# Minibinder variants against a Bacillus ParB/Sulfiredoxin domain-containing protein

The target is a ParB/Sulfiredoxin domain-containing protein from Bacillus.

Target sequence: MFDTTTNLKEFVYSDLDRFFNYASKDLTDYPKFQKLIKRYKRELWGFGSFYEETLKSYSIKDLILGMGDQCFAKQFFLGESGELGYYHLTWDIVKLKEIIQENEMIPCSFPVNDLINEALDNGVDLRNIDLERENTEPIIIADHPVAQNHYGGIIIDGNHRIAQAYKKGNRQILVYVLPAFVHMKGLLSNLDVFLFKLAYNLKIIGEGVESLNTITNEKAKKELYDTLFKIIYKI

Starting binder sequence: EEKLPEEEILELLEAKIDEIAEDLVKGGPREYSDAIAIFKLKFHILEEQAFNRYGFVVNSANAQRLVNHFKEEFLKRR

All structures, and the effect of every edit, are computed predictions rather than measurements.

## Helices 2 and 3 and the loop between them

The first mutant changes N to G at position 62, in binder helix 3. Benchmarked against the starting design, our first incumbent, it ranks lower for predicted binding. N62 has no consistent contact with the target, yet with G62 the complex cannot be placed reliably. The contacts do not explain this, though glycine may destabilize the helix. N62 stays.

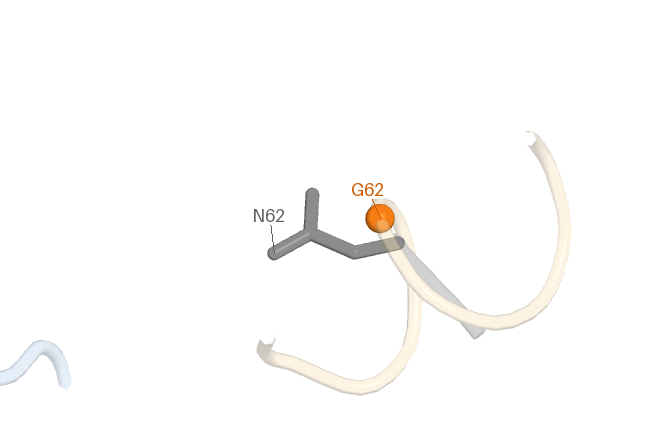
N to G at position 62, with no target residue near enough to draw; close-ups show the old side chain in gray, the new one in orange and target residues in blue. These views use one predicted model apiece and draw its polar contacts as dashes; a bond that most other predictions lack is treated as absent in the text.

Next is H to L at position 44, in binder helix 2. Of the two, incumbent and mutant, the better predicted binder is the mutant. H44 rests against target I231, whereas L44 only grazes target Y200 and I231. Tighter packing is therefore an unlikely cause, and these nonpolar neighbors may simply suit leucine better than a polar imidazole. The L44 mutant becomes the incumbent.

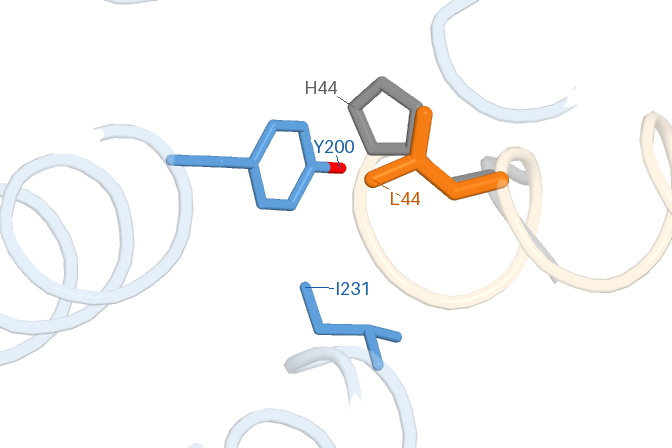
H to L at position 44, with target Y200 and I231.

In the binder loop after helix 2, N to L at position 59 decreases predicted affinity. N59 brushes target I106, while L59 settles against target C108 and V177. Other contacts shift as well: binder F51 picks up target M105, binder V57 trades M105 for V177, and binder E47 leaves target F181. This rearrangement may cost more than the new hydrophobic contacts return, and N59 is kept.

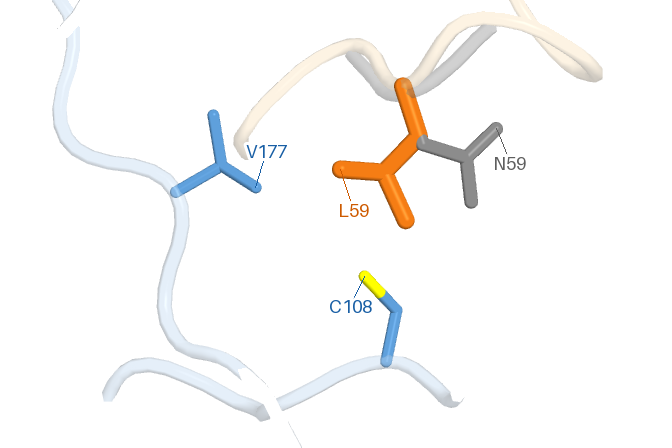
N to L at position 59, with target C108 and V177 and the old binder laid onto the new pose.

## The face of helix 2

For K to R at position 42, predicted binding deteriorates sharply relative to the incumbent. Binder K42 lies against target E223 and forms a salt bridge with it, close to the like charge of target K230. The R42 mutant has no dependable bound arrangement. Arginine keeps the positive charge, so charge alone seems insufficient, and its broader head may fit poorly here. K42 stays.

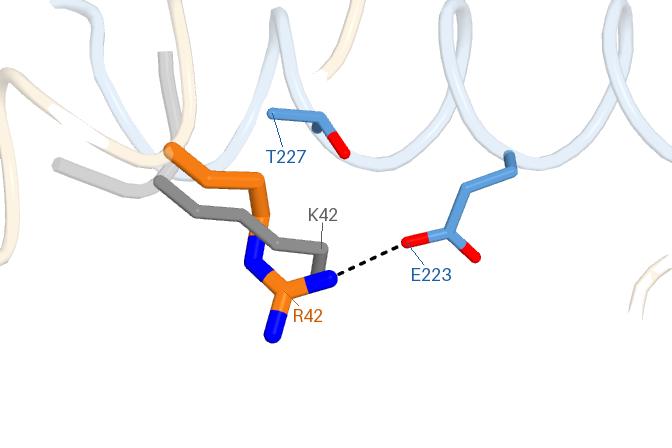
K to R at position 42, with target E223 and T227.

The edit F to V at position 51 is predicted to weaken binding greatly. In the incumbent, the F51 ring lies against target N103, F181, V182 and K185. With valine, the binder's position on the target becomes uncertain. A short, branched side chain probably cannot span this patch, and the edit is dropped.

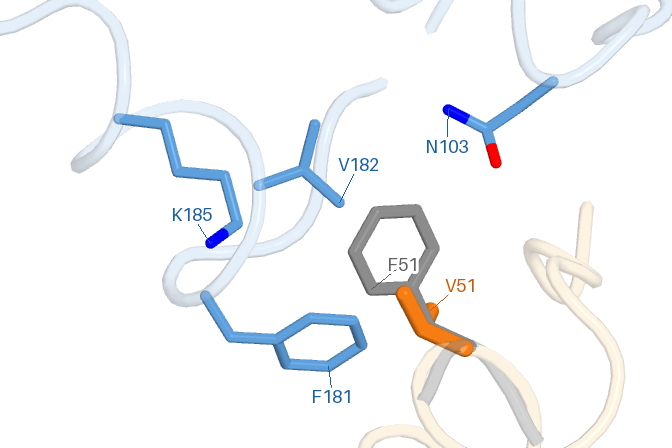
F to V at position 51, laid onto the earlier design's pose, with target N103, F181, V182 and K185.

The computed effect of F to H at position 51 is strongly negative. No trustworthy model of the complex emerges, so the fate of the phenylalanine's contacts is unknown. Histidine keeps a flat ring but is smaller and more polar, which suggests that target F181 and V182 need a larger nonpolar partner. The incumbent stands.

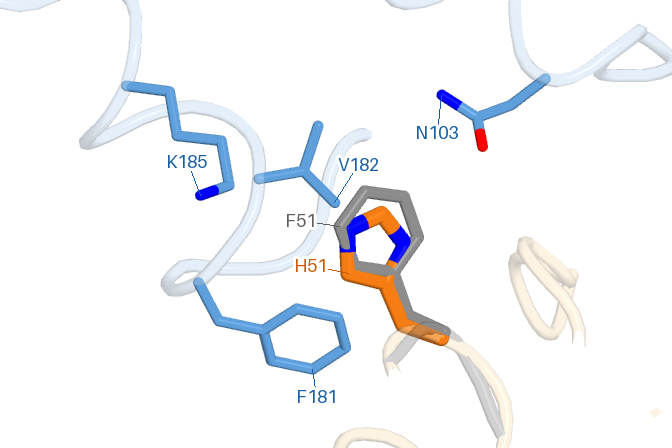
F to H at position 51, laid onto the earlier design's pose, with target N103, F181, V182 and K185.

Set against the incumbent, the mutant with D to F at position 34 ranks far lower for predicted binding. Binder D34 sits against I215 in a target loop, while F34 leaves the docking unresolved. A neighboring isoleucine might seem to invite a hydrophobic residue, but the ring may be too bulky, or the site may prefer a polar group. D34 is retained.

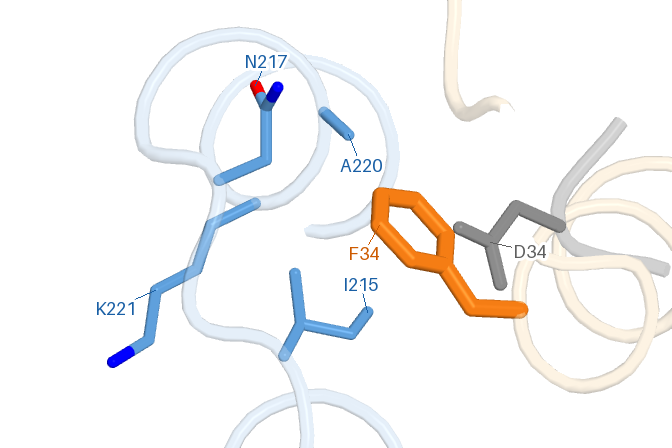
D to F at position 34, with target I215, N217, A220 and K221.

Between the incumbent and a mutant with L to H at position 41, the better predicted binder is the incumbent. Binder L41 nestles against target L224, T227, L228 and I231. H41 keeps all of these except T227, and binder I38 loses its contact with target L224. Histidine probably brings polarity into a hydrophobic patch without reaching a hydrogen-bond partner. The edit is not kept.

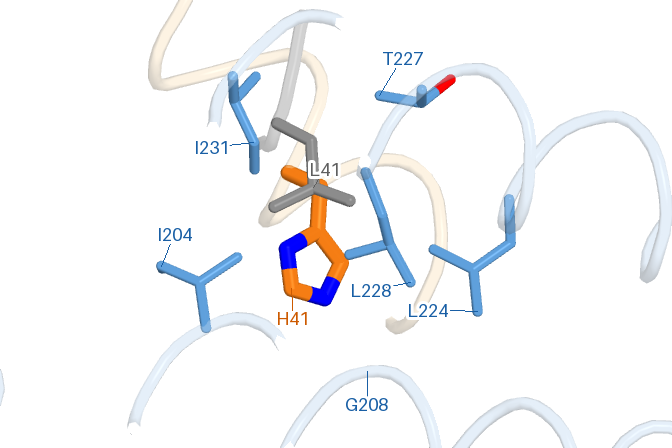
L to H at position 41, with target I204, G208, L224, T227, L228 and I231.

Within the binder, F to A at position 51 greatly decreases predicted affinity. Alanine removes the ring that covers target N103, F181, V182 and K185, and the mutant has no reliable placement. Together with valine and histidine, this points to F51 as an anchor whose size and nonpolar surface both matter. F51 stays.

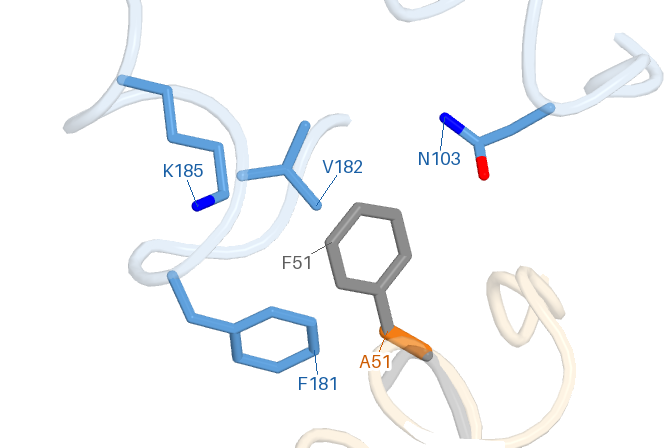
F to A at position 51, laid onto the earlier design's pose, with target N103, F181, V182 and K185.

With K to F at position 42, modelled binding falls far below the incumbent's. Phenylalanine cannot form the lysine's salt bridge to target E223, and the bound geometry becomes uncertain. Since arginine also fares badly, the site appears to favor a positive charge on lysine's slender chain in particular. K42 is kept.

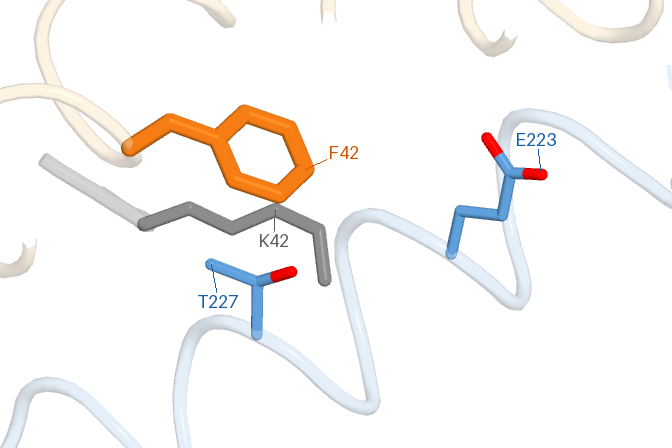
K to F at position 42, with target E223 and T227.

Changing E to Y at position 47 is predicted to weaken binding. Binder E47 leans on target F181, and Y47 extends that contact to target P179. A backbone hydrogen bond also appears between binder G27 and target A220. However, binder I38 loses target A220, and binder L41 loses target L224 and L228. The added contacts seem a poor trade for that hydrophobic packing, and E47 stays.

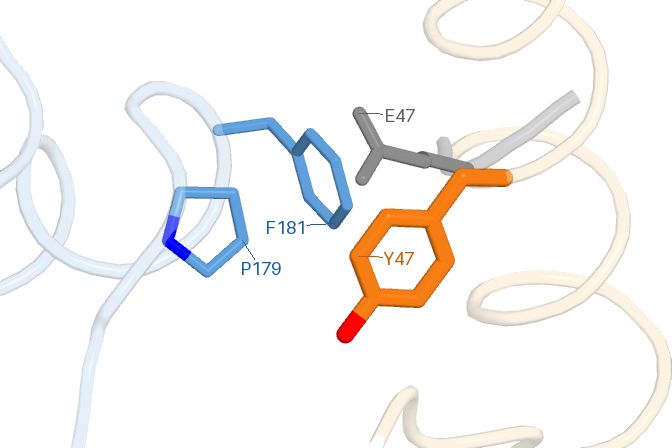
E to Y at position 47, with target P179 and F181.

The predicted effect of L to Y at position 41 is strongly positive. Binder Y41 keeps the leucine's contacts with target L224, L228 and I231, gives up T227, and reaches I204. It also forms a hydrogen bond to the backbone of target G208. The longer side chain plausibly fills the hydrophobic patch more fully while carrying its polar tip beyond it. This mutant, with L44 and Y41, becomes the incumbent.

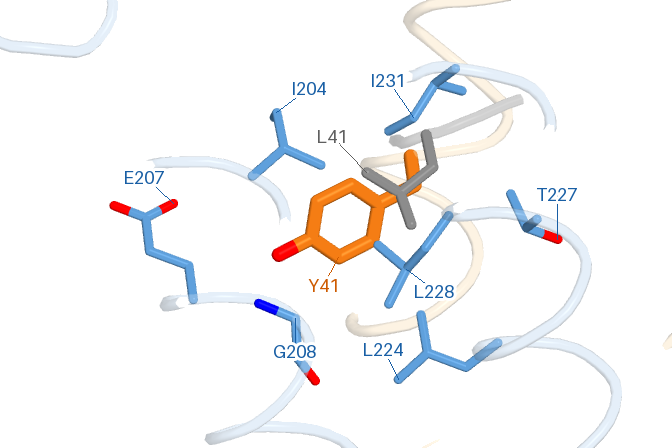
L to Y at position 41, with target I204, E207, G208, L224, T227, L228 and I231.

## The N-terminus, helix 2 and the loop leading into it

Benchmarked against the incumbent, K to H at position 3 ranks about equally for predicted binding. Binder K3 donates a hydrogen bond to the backbone of target N103, whereas H3 only skims target E104. The bond from binder Y41 to target G208 also disappears, suggesting that neither bond contributes much. The incumbent keeps K3.

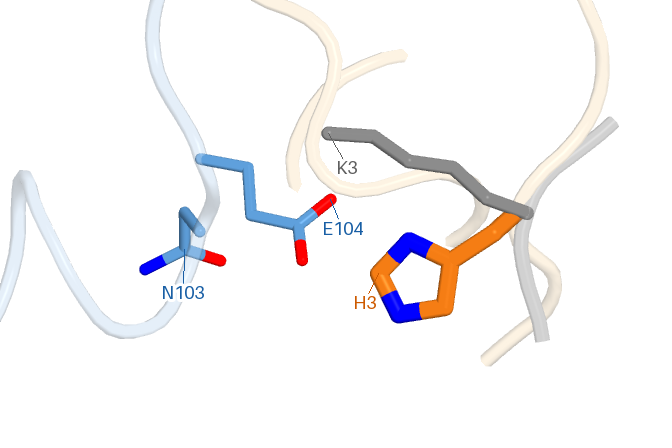
K to H at position 3, with target N103 and E104.

Of the incumbent and the mutant with Y to R at position 41, neither is clearly the better predicted binder. R41 still lies against target L224 and I231 but lacks the tyrosine's contacts with I204, G208 and L228. Instead, it forms hydrogen bonds to target S211 and the E207 backbone. Tyrosine and arginine both reach farther than leucine or histidine, so a long body with a polar end may be what suits this site. Y41 is retained.

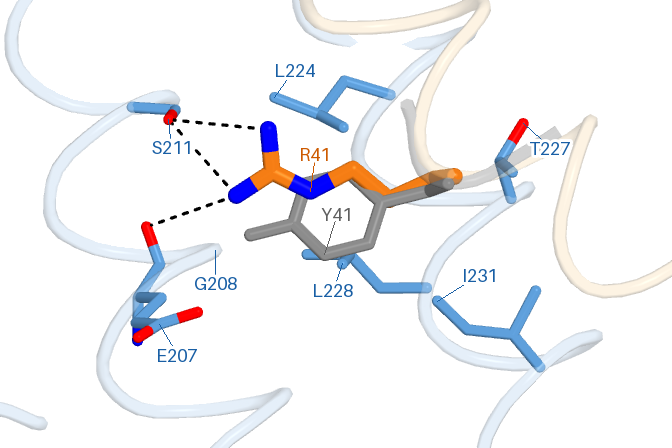
Y to R at position 41, with target E207, G208, S211, L224, T227, L228 and I231.

In the binder loop before helix 2, P to I at position 29 increases predicted affinity. P29 contacts target A220, and I29 covers both A220 and E223. Binder L24 now meets target E223 too, while binder D34 moves from target I215 to A220 and binder Y41 loses its bond to target G208. Broader packing along this target helix probably outweighs those losses. I29 joins L44 and Y41 in the new incumbent.

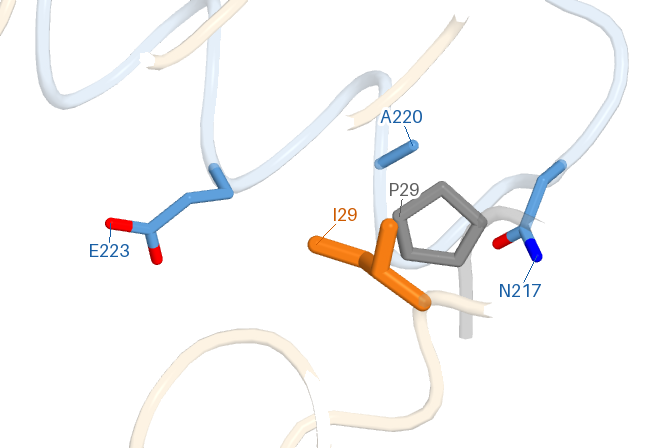
P to I at position 29, with target N217, A220 and E223.

For E to L at position 1, predicted binding stays about level with the incumbent's. Binder E1 has no lasting contact with the target. L1 makes only a glancing one with target N103, and binder K3 loses its hydrogen bond to that residue's backbone. The N-terminus again seems to matter little, and E1 stays.

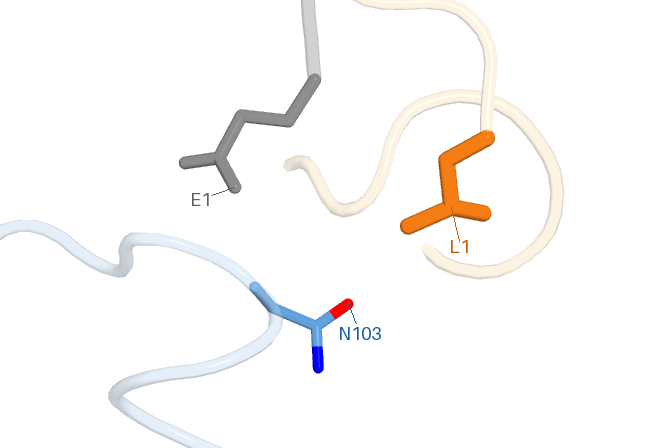
E to L at position 1, with target N103 and the old binder laid onto the new pose.

The computed effect of D to E at position 34 is roughly neutral. Binder D34 rests on target A220. E34 keeps that contact and also reaches target N217, touching it and forming a hydrogen bond. The bond may gain little over hydrogen bonding with water, though a longer acid is tolerated where phenylalanine, in an earlier incumbent, is not. D34 is kept.

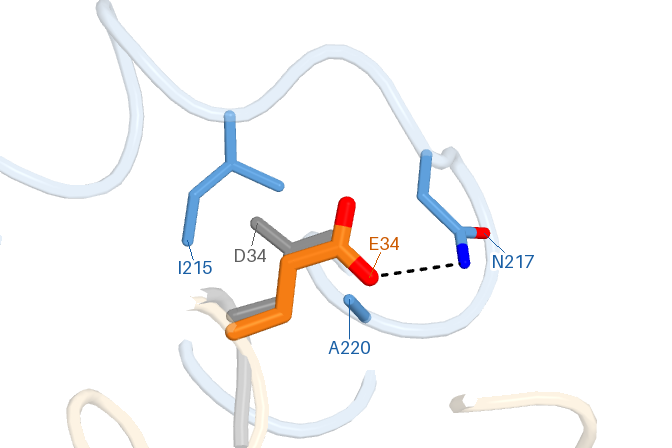
D to E at position 34, with target I215, N217 and A220.

## The whole interface

The best design of the series carries P to I at position 29, L to Y at position 41 and H to L at position 44. It ranks far above the start for predicted binding, and its interface is modelled with confidence.

Final binder sequence: EEKLPEEEILELLEAKIDEIAEDLVKGGIREYSDAIAIFKYKFLILEEQAFNRYGFVVNSANAQRLVNHFKEEFLKRR

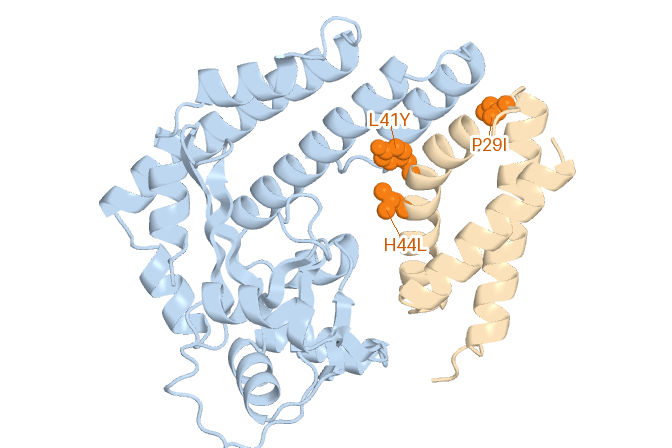
The whole final complex, with the target in pale blue, the binder in pale orange and the side chains that differ from the start as orange spheres.

The predictions favor a binder whose helix 2 spans two largely hydrophobic patches on the target. At the patch formed by I204, L224, L228 and I231, binder position 41 does best with a long side chain ending in a polar group, either tyrosine or arginine, and nearby position 44 prefers leucine to histidine. At the patch around target F181 and V182, position 51 needs phenylalanine among the residues tried. Around target A220 and E223, the preference is for lysine at binder position 42, isoleucine at 29 and an acidic residue at 34. Binder L24, I38, I45, E48 and V57 add packing but are untested.

The predictions argue against smaller or more polar residues at position 51, arginine or phenylalanine at 42, phenylalanine at 34, histidine at 41 and glycine at 62. They also disfavor leucine at 59 and tyrosine at 47, which add local contacts while displacing others. The N-terminal edits make little difference, and well-fitted packing generally appears to count for more than an extra hydrogen bond.